The target was the biotin carboxyl carrier protein of bacterial acetyl-CoA carboxylase, which carries biotin between the enzyme's catalytic sites. The binding site spanned a proline-rich loop and neighboring strands, with exposed hydrophobic side chains bordered by acidic ones.

Target sequence: MDIQKIEQILNLIEKTNFIEVEIEEAGLRIKARRANSLAAPRSEIKPESGVKAAAKDIISETDNCFITRSPLVGTFYRAPSPNAPPFVEVGDVVKKGQVLCIIEAMKLMNEVEAEVDGKIVSIFVENAQPVEYGEPLFLIQKS

Starting 63-residue minibinder: GPPPGEYPKDPYWIEFEALMEKLKPRLSSKEERDYWNEMYRLMRKGDEKAIERLLAKLRRMAQ

This is the structural model for those sequences.
């Protein structure tokens, strides 16, 4: 139990216009009401690694590569419908904002877009495979 | 834009799928994927004029 961290969170919430905020971290839940704001607290929800560094060790790392990671827990799909071809294949050139895949969850659906211009070097996940938050999906060699 | 499971009832999407099934034997895999990605992008944007232009092109190709 970290009183300094709790105080820091309360100070942040007080400075915002949140009406009600609920924050969950590693089984600890903090709910505060009164301030109104739509902004979430800083990305403590985004863990540094939900995946082993071993996956990066297998892939030849370069300064000019970008790893696209899953924004949520769900199921990875490579295509917009069952009858469609995959959005991208290895070797394809992509533009920032181009849809690469879809992550479906029971309550959330998310199109994952390329964050950089580049070429798809690897796809780490198979279609319909469950993925975790932050799990590597694509390796993109930046343009 | 809506998730993938939400388009199957849209009339534009239904027609697009039918056209692509008819055209598939005449398209390379890359051409097919490019049309699917373009249609998906246009549906996300709600650009009805561009959707209609794409469908008109595909109808002519399918004749």

All structures and binding outcomes described here were computed rather than measured. The binder initially met the target through its N-terminal loop and second helix. Below, residues numbered up to 63 belong to the binder and higher numbers to the target. Each trial was built on and compared with the working design, the best sequence up to that point.

Trial 1 changed arginine 33 to tyrosine and arginine 44 to glutamine, both in the second helix. Arg33 had rested against target Pro85 and formed a salt bridge with Asp92, while Arg44 had touched Val99 and paired with Glu111 and Glu113. Predicted affinity decreased, and the variant could not be placed reliably on the target. Neither neutral replacement could form a salt bridge, which may explain the loss.

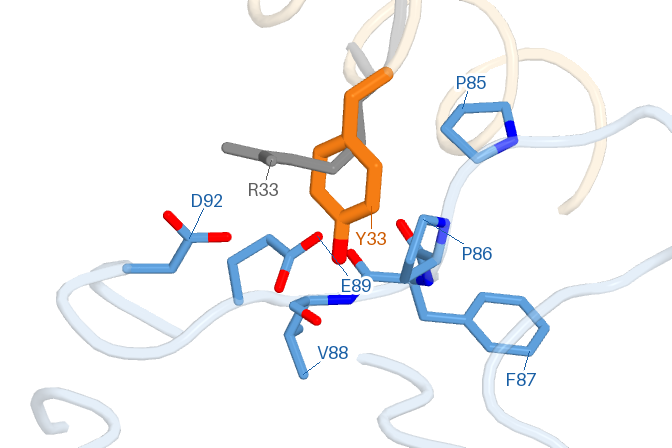
Arginine 33 to tyrosine near Pro85 and Asp92, with the old side chain gray, the new one orange and target residues blue. These views use one predicted model apiece and draw its polar contacts as dashes; the discussion ignores those that don't recur across predictions.

Trial 2 combined proline 4 to leucine, glutamate 32 to lysine and arginine 33 to histidine. Pro4, in the N-terminal loop, had lain against target Pro80 and Ile102; Glu32 had grazed Pro85 beside the Arg33 salt bridge. The result was a decrease in predicted affinity, with no dependable binding mode. Histidine is short and mostly uncharged, so it probably could not replace arginine at Asp92.

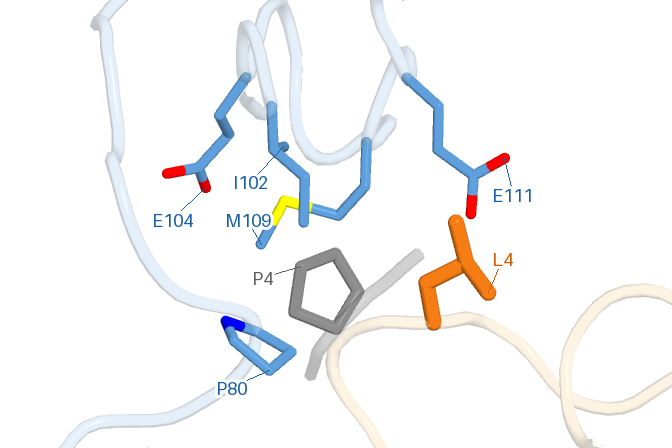
Proline 4 to leucine near target Pro80, Ile102 and Met109.

In trial 3, the mutations were arginine 33 to phenylalanine and asparagine 37 to tyrosine. One helical turn from the Asp92 salt bridge, Asn37 had touched target Phe87 and hydrogen-bonded to its backbone. Predicted affinity fell, and the complex became uncertain. Two polar anchors had given way to bulky rings that were probably unable to reproduce their geometry.

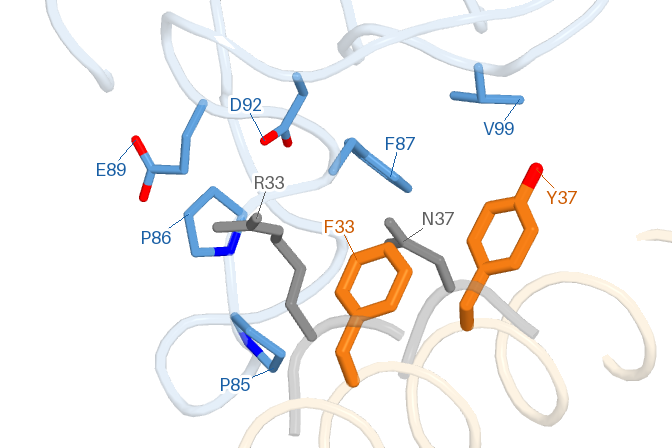
Arginine 33 to phenylalanine and asparagine 37 to tyrosine near target Pro85, Phe87 and Asp92.

Trial 4 introduced proline 4 to arginine, tryptophan 36 to leucine and arginine 44 to asparagine. Trp36 had covered target Asn83, Ala84 and Pro85, and the other two had contacted Ile102 and Glu111, respectively. Predicted affinity decreased, leaving no trustworthy arrangement. A charge at a hydrophobic contact, a lost aromatic face and lost salt bridges were all possible causes.

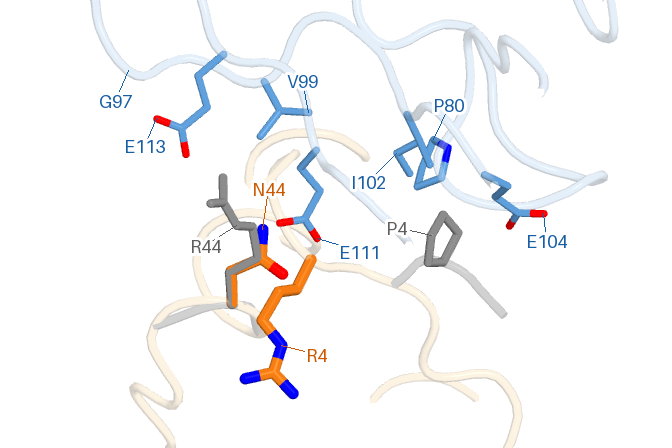
Proline 4 to arginine and arginine 44 to asparagine near target Pro80, Ile102, Glu111 and Glu113.

Trial 5 paired glutamate 32 to lysine with tryptophan 36 to tyrosine, where both original residues had bordered target Pro85. Predicted affinity was essentially unchanged, and the mutations were not kept. Lys32 leaned on Pro85, Tyr36 covered Ala84 and Pro85 but not Asn83, and binder Glu17 gained a hydrogen bond to Ser81. The smaller ring apparently still offered enough flat surface for the proline.

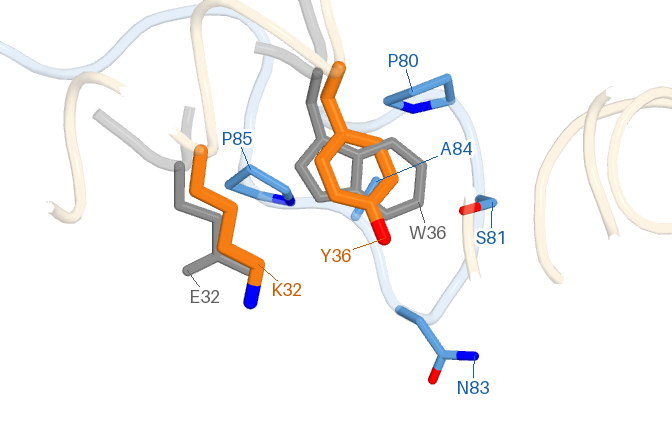
Tryptophan 36 to tyrosine and glutamate 32 to lysine near target Asn83, Ala84 and Pro85.

Trial 6 changed glutamate 32 to aspartate, arginine 33 to histidine and arginine 44 to lysine. The first had skimmed target Pro85, and the arginines had supplied the salt bridges. Predicted affinity dropped, and the binder's position was unresolved. Because the other two mutations preserved charge, loss of the Asp92 pairing was the likeliest cause.

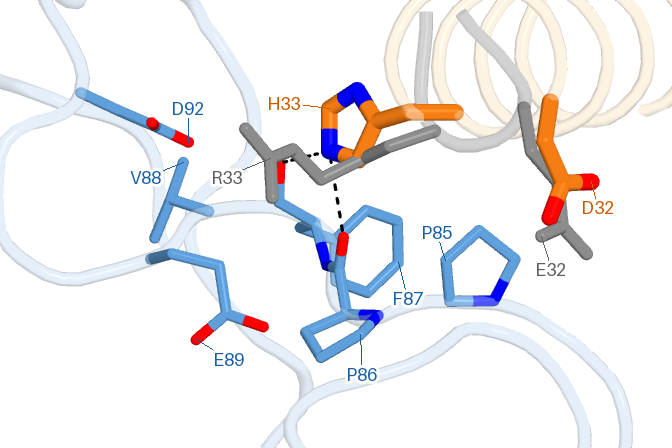
Arginine 33 to histidine and glutamate 32 to aspartate near target Pro85 and Asp92.

Trial 7 changed only glutamate 6 to aspartate, at a loop position with no persistent target contact. Predicted affinity held about level, and the mutation was set aside. Asp6 also made no lasting contact, consistent with little effect from shortening a free acidic side chain.

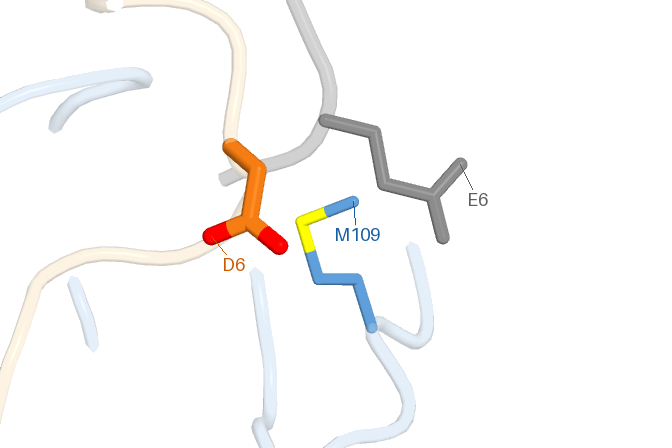
Glutamate 6 to aspartate near target Met109.

Trial 8 combined glutamate 6 to glutamine with tryptophan 36 to tyrosine, altering the free loop residue and the ring over target Asn83, Ala84 and Pro85. Predicted affinity increased, and the variant became the working design. Tyr36 covered Ala84 and Pro85, the bond from binder Glu17 to Ser81 reappeared, and Pro4 left Pro80. Gln6 made no stable contact. Removing a negative charge near an acidic surface may have helped, but neither mutation was tested alone.

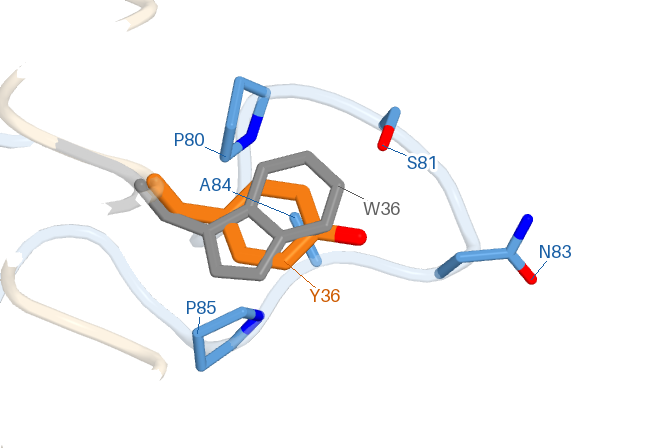
Tryptophan 36 to tyrosine near target Ser81, Ala84 and Pro85.

Trial 9 made the mutations proline 4 to tyrosine, arginine 33 to tyrosine and arginine 44 to asparagine. Pro4 had by then settled against target Met109, and both arginines had retained their salt bridges. A large decrease in predicted affinity followed, without a credible docked structure. The variant removed both charged anchors and probably loosened the loop as well.

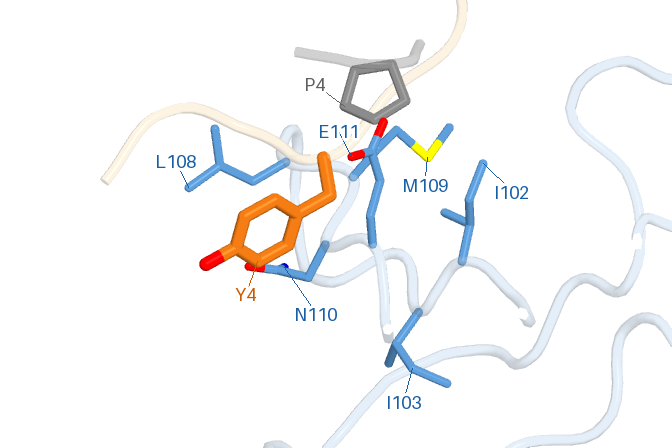
Proline 4 to tyrosine near target Ile102, Met109 and Glu111.

Trial 10 introduced arginine 33 to lysine, tyrosine 36 to asparagine and arginine 44 to lysine, replacing the salt-bridging residues and the ring on target Ala84 and Pro85. Predicted affinity decreased sharply, and no reliable complex emerged. Preserving positive charge was thus insufficient in this combination. Lysine lacks arginine's broad hydrogen-bonding group, and asparagine probably covered the proline poorly.

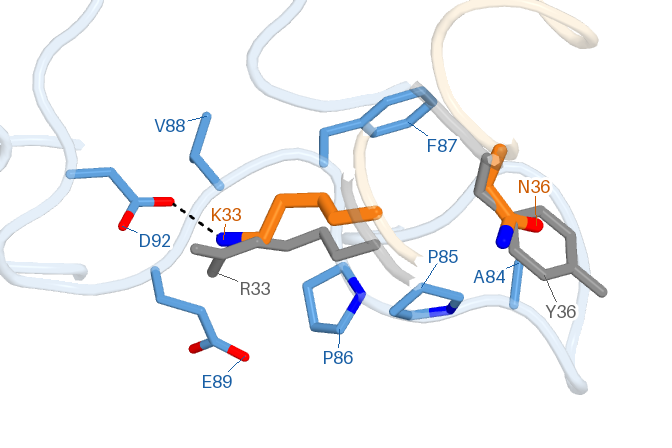
Arginine 33 to lysine and tyrosine 36 to asparagine near target Ala84, Pro85 and Asp92.

Trial 11 combined proline 3 to glycine, methionine 20 to serine and glutamate 32 to histidine. In the working design, neither Pro3 nor Met20, in the first helix, had a consistent target contact, while Glu32 lay against Pro85. Predicted affinity rose, and all three were carried forward. Gly3 brushed target Tyr77 and Pro82, His32 stayed on Pro85, and Ser20 remained free. A more flexible loop or a ring against the proline could have contributed.

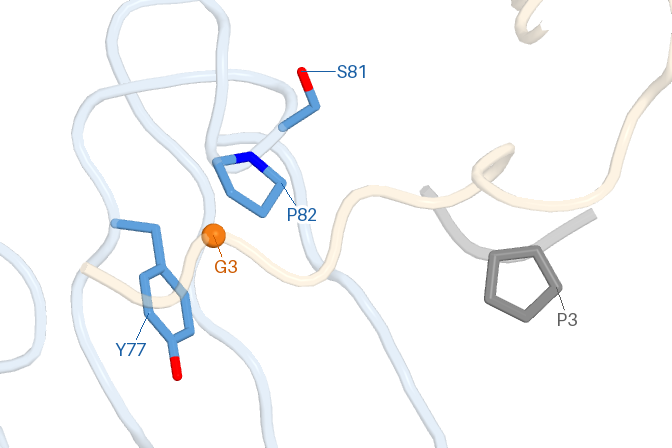
Proline 3 to glycine near target Tyr77, Ser81 and Pro82.

Trial 12 changed arginine 44 to isoleucine, removing the side chain that had touched target Val99 and paired with Glu111 and Glu113. Little change in predicted affinity resulted, and the working design stood. Ile44 rested against Glu111, and binder Arg41 gained a hydrogen bond to the Gly97 backbone. These salt bridges were evidently replaceable, suggesting that the accompanying mutations mattered more in earlier losses involving this position.

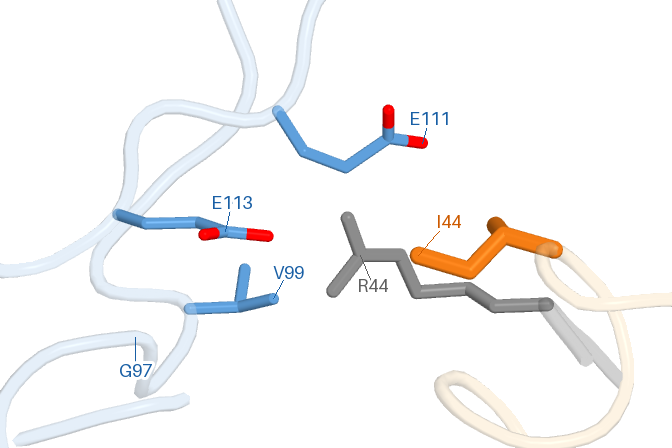
Arginine 44 to isoleucine near target Val99, Glu111 and Glu113.

Trial 13 paired glutamate 17 to lysine with tyrosine 40 to leucine. Glu17, in the first helix, had hydrogen-bonded to target Ser81. Tyr40, in the second, had sat among Pro80, Phe87, Ile102 and Glu111, hydrogen-bonding to the last. Predicted affinity fell steeply, and the binding mode was no longer defined. Leucine lacks both the ring and the hydroxyl, and lysine cannot accept a hydrogen bond as glutamate does, so either could have been responsible.

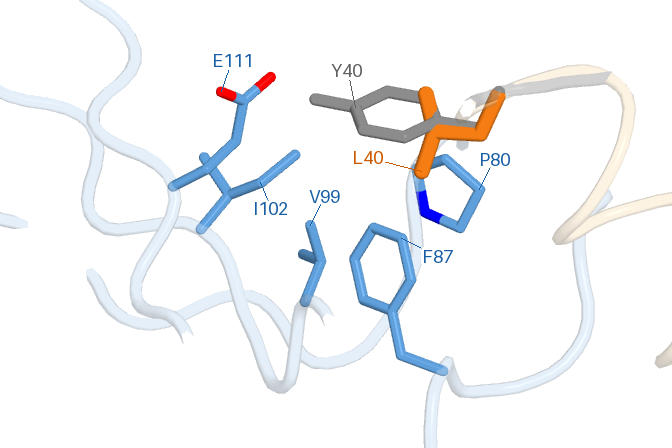
Tyrosine 40 to leucine near target Pro80, Phe87, Ile102 and Glu111.

In trial 14, the mutations were glycine 1 to alanine, glutamine 6 to threonine and arginine 33 to leucine. Gly1 had been free, Gln6 had come to touch target Met109 and hydrogen-bond to its backbone, and Arg33 had still paired with Asp92. Predicted affinity decreased greatly, with the binder's placement in doubt. Leucine could not form the salt bridge, and threonine was perhaps too short to reach Met109.

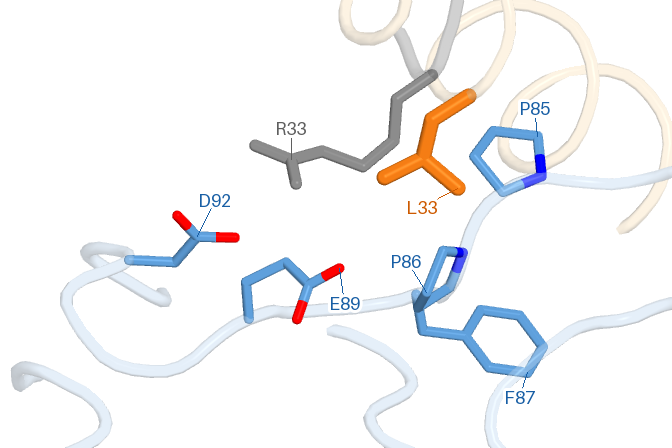
Arginine 33 to leucine near target Pro85, Phe87 and Asp92.

Trial 15 changed proline 8 to alanine, at a loop position without a lasting target contact. This increased predicted affinity and was adopted. Ala8 also stayed clear of the target, but binder Gly1 and Pro2 gained backbone hydrogen bonds to the Pro82 backbone and to Asn127, respectively. The effect appeared indirect: releasing the proline's constraint may have let the N-terminus settle onto the target.

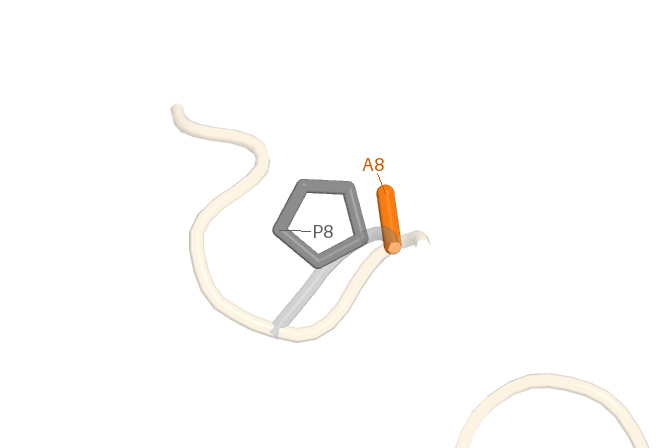
Proline 8 to alanine, with no target residue close enough to be drawn.

Trial 16 introduced glycine 3 to alanine, proline 4 to methionine and tyrosine 40 to lysine. Gly3 had lightly touched target Tyr77, Ser81 and Pro82, Pro4 had contacted Tyr77, Pro80 and Met109, and Tyr40 had occupied the patch around Phe87. The decrease in predicted affinity was large, and no convincing complex formed in the model. Lysine probably suited that mostly hydrophobic patch poorly despite nearby Glu111, and the loop may also have been disturbed.

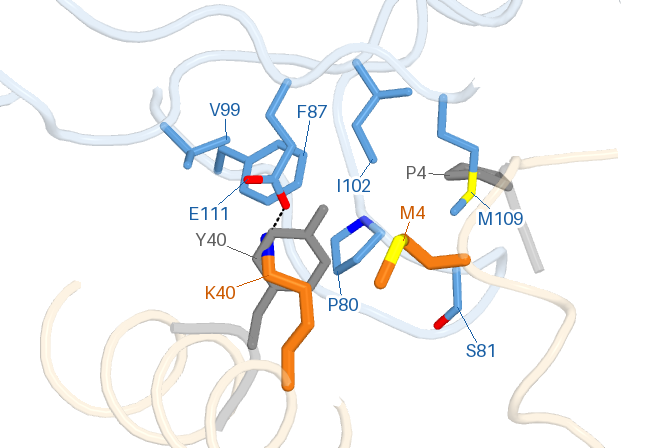
Proline 4 to methionine and tyrosine 40 to lysine near target Pro80, Phe87, Met109 and Glu111.

Trial 17 combined glycine 5 to aspartate, arginine 44 to isoleucine and lysine 45 to glutamate. Gly5 had grazed target Met109, Arg44 had paired with Glu111 and Glu113, and Lys45 had made no regular contact. Predicted affinity increased substantially, and the variant became the working design. Ile44 lay against Glu111, while neither new acidic residue held a target contact, so the contacts did not explain the gain. Since Ile44 alone had been about neutral earlier, the other mutations or the combination probably mattered.

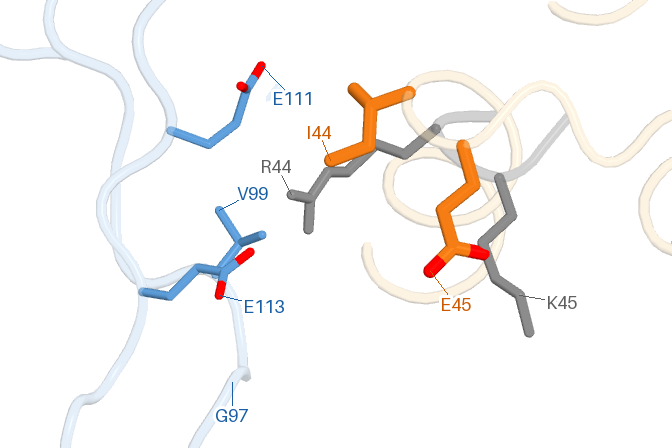
Arginine 44 to isoleucine and lysine 45 to glutamate near target Val99, Glu111 and Glu113.

Trial 18 paired glycine 3 to methionine with tyrosine 40 to leucine. Gly3 had skirted target Tyr77, Ser81 and Pro82, and Tyr40 had kept its hydrophobic contacts and its bond to Glu111. Predicted affinity dropped markedly, and the modelled complex was unreliable. The shared mutation with trial 13 implicated the loss of Tyr40, although methionine may also have crowded the loop.

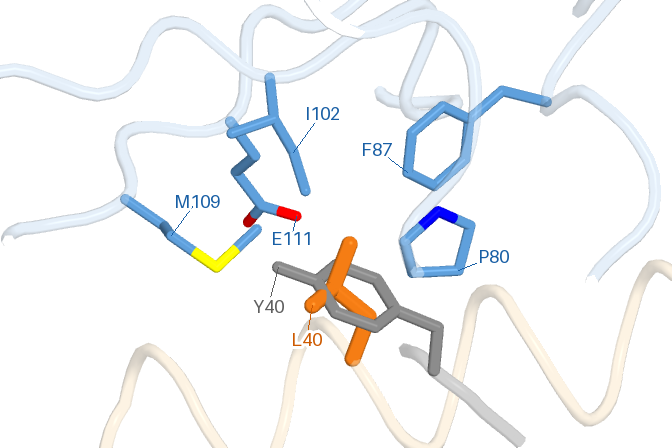
Tyrosine 40 to leucine near target Pro80, Phe87 and Glu111.

Trial 19 changed tyrosine 36 to aspartate, replacing the ring over target Ala84 and Pro85. Predicted affinity decreased strongly, and the binder had no well-defined position. This single mutation showed that the position mattered, probably because a small charged group could not cover the nonpolar surface as tryptophan and tyrosine had.

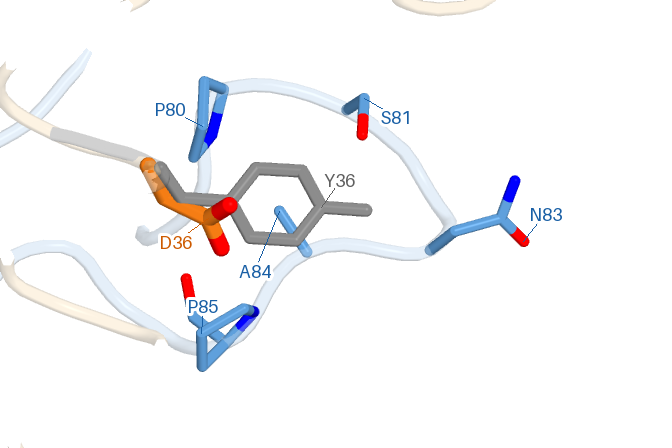
Tyrosine 36 to aspartate near target Asn83, Ala84 and Pro85.

The best design was that of trial 17, with a confidently modelled interface and far higher predicted affinity than the start. It carried the mutations retained in trials 8, 11, 15 and 17: Gly3, Asp5, Gln6, Ala8, Ser20, His32, Tyr36, Ile44 and Glu45.

Final sequence: GPGPDQYAKDPYWIEFEALSEKLKPRLSSKEHRDYYNEMYRLMIEGDEKAIERLLAKLRRMAQ

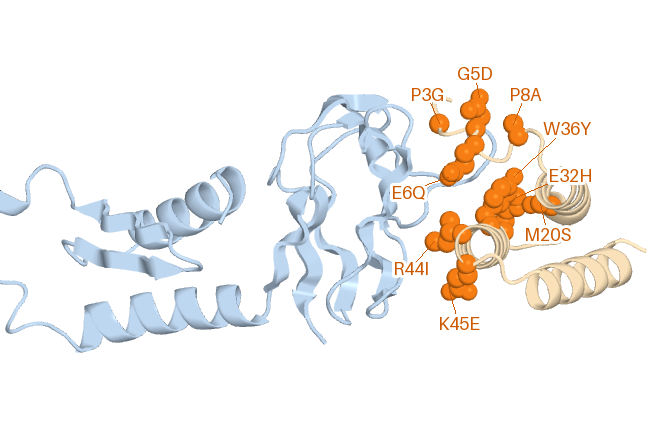
The final complex, with the target pale blue, the binder pale orange and side chains that differ from the start as orange spheres.

Overall, the predictions favored a binder whose second helix presented arginine at 33 to target Asp92, an aromatic ring at 36 to Ala84 and Pro85, asparagine at 37 to the Phe87 backbone, and tyrosine at 40 to Pro80, Phe87, Ile102 and Glu111. Supporting contacts came from binder Trp13 on Pro80 and Ser81, Glu17 on Ser81 and Asn83, and His32 on Pro85. In the N-terminal loop, they favored keeping Pro4 against Tyr77, Pro80, Ile102 and Met109, with glycine at 3, glutamine at 6 and alanine at 8. Position 44 needed no salt bridge and accepted isoleucine. The changes to avoid were a small charged residue at 36 and, on the evidence of combined mutations only, other non-aromatic residues there or replacement of Pro4, Arg33, Asn37 or Tyr40.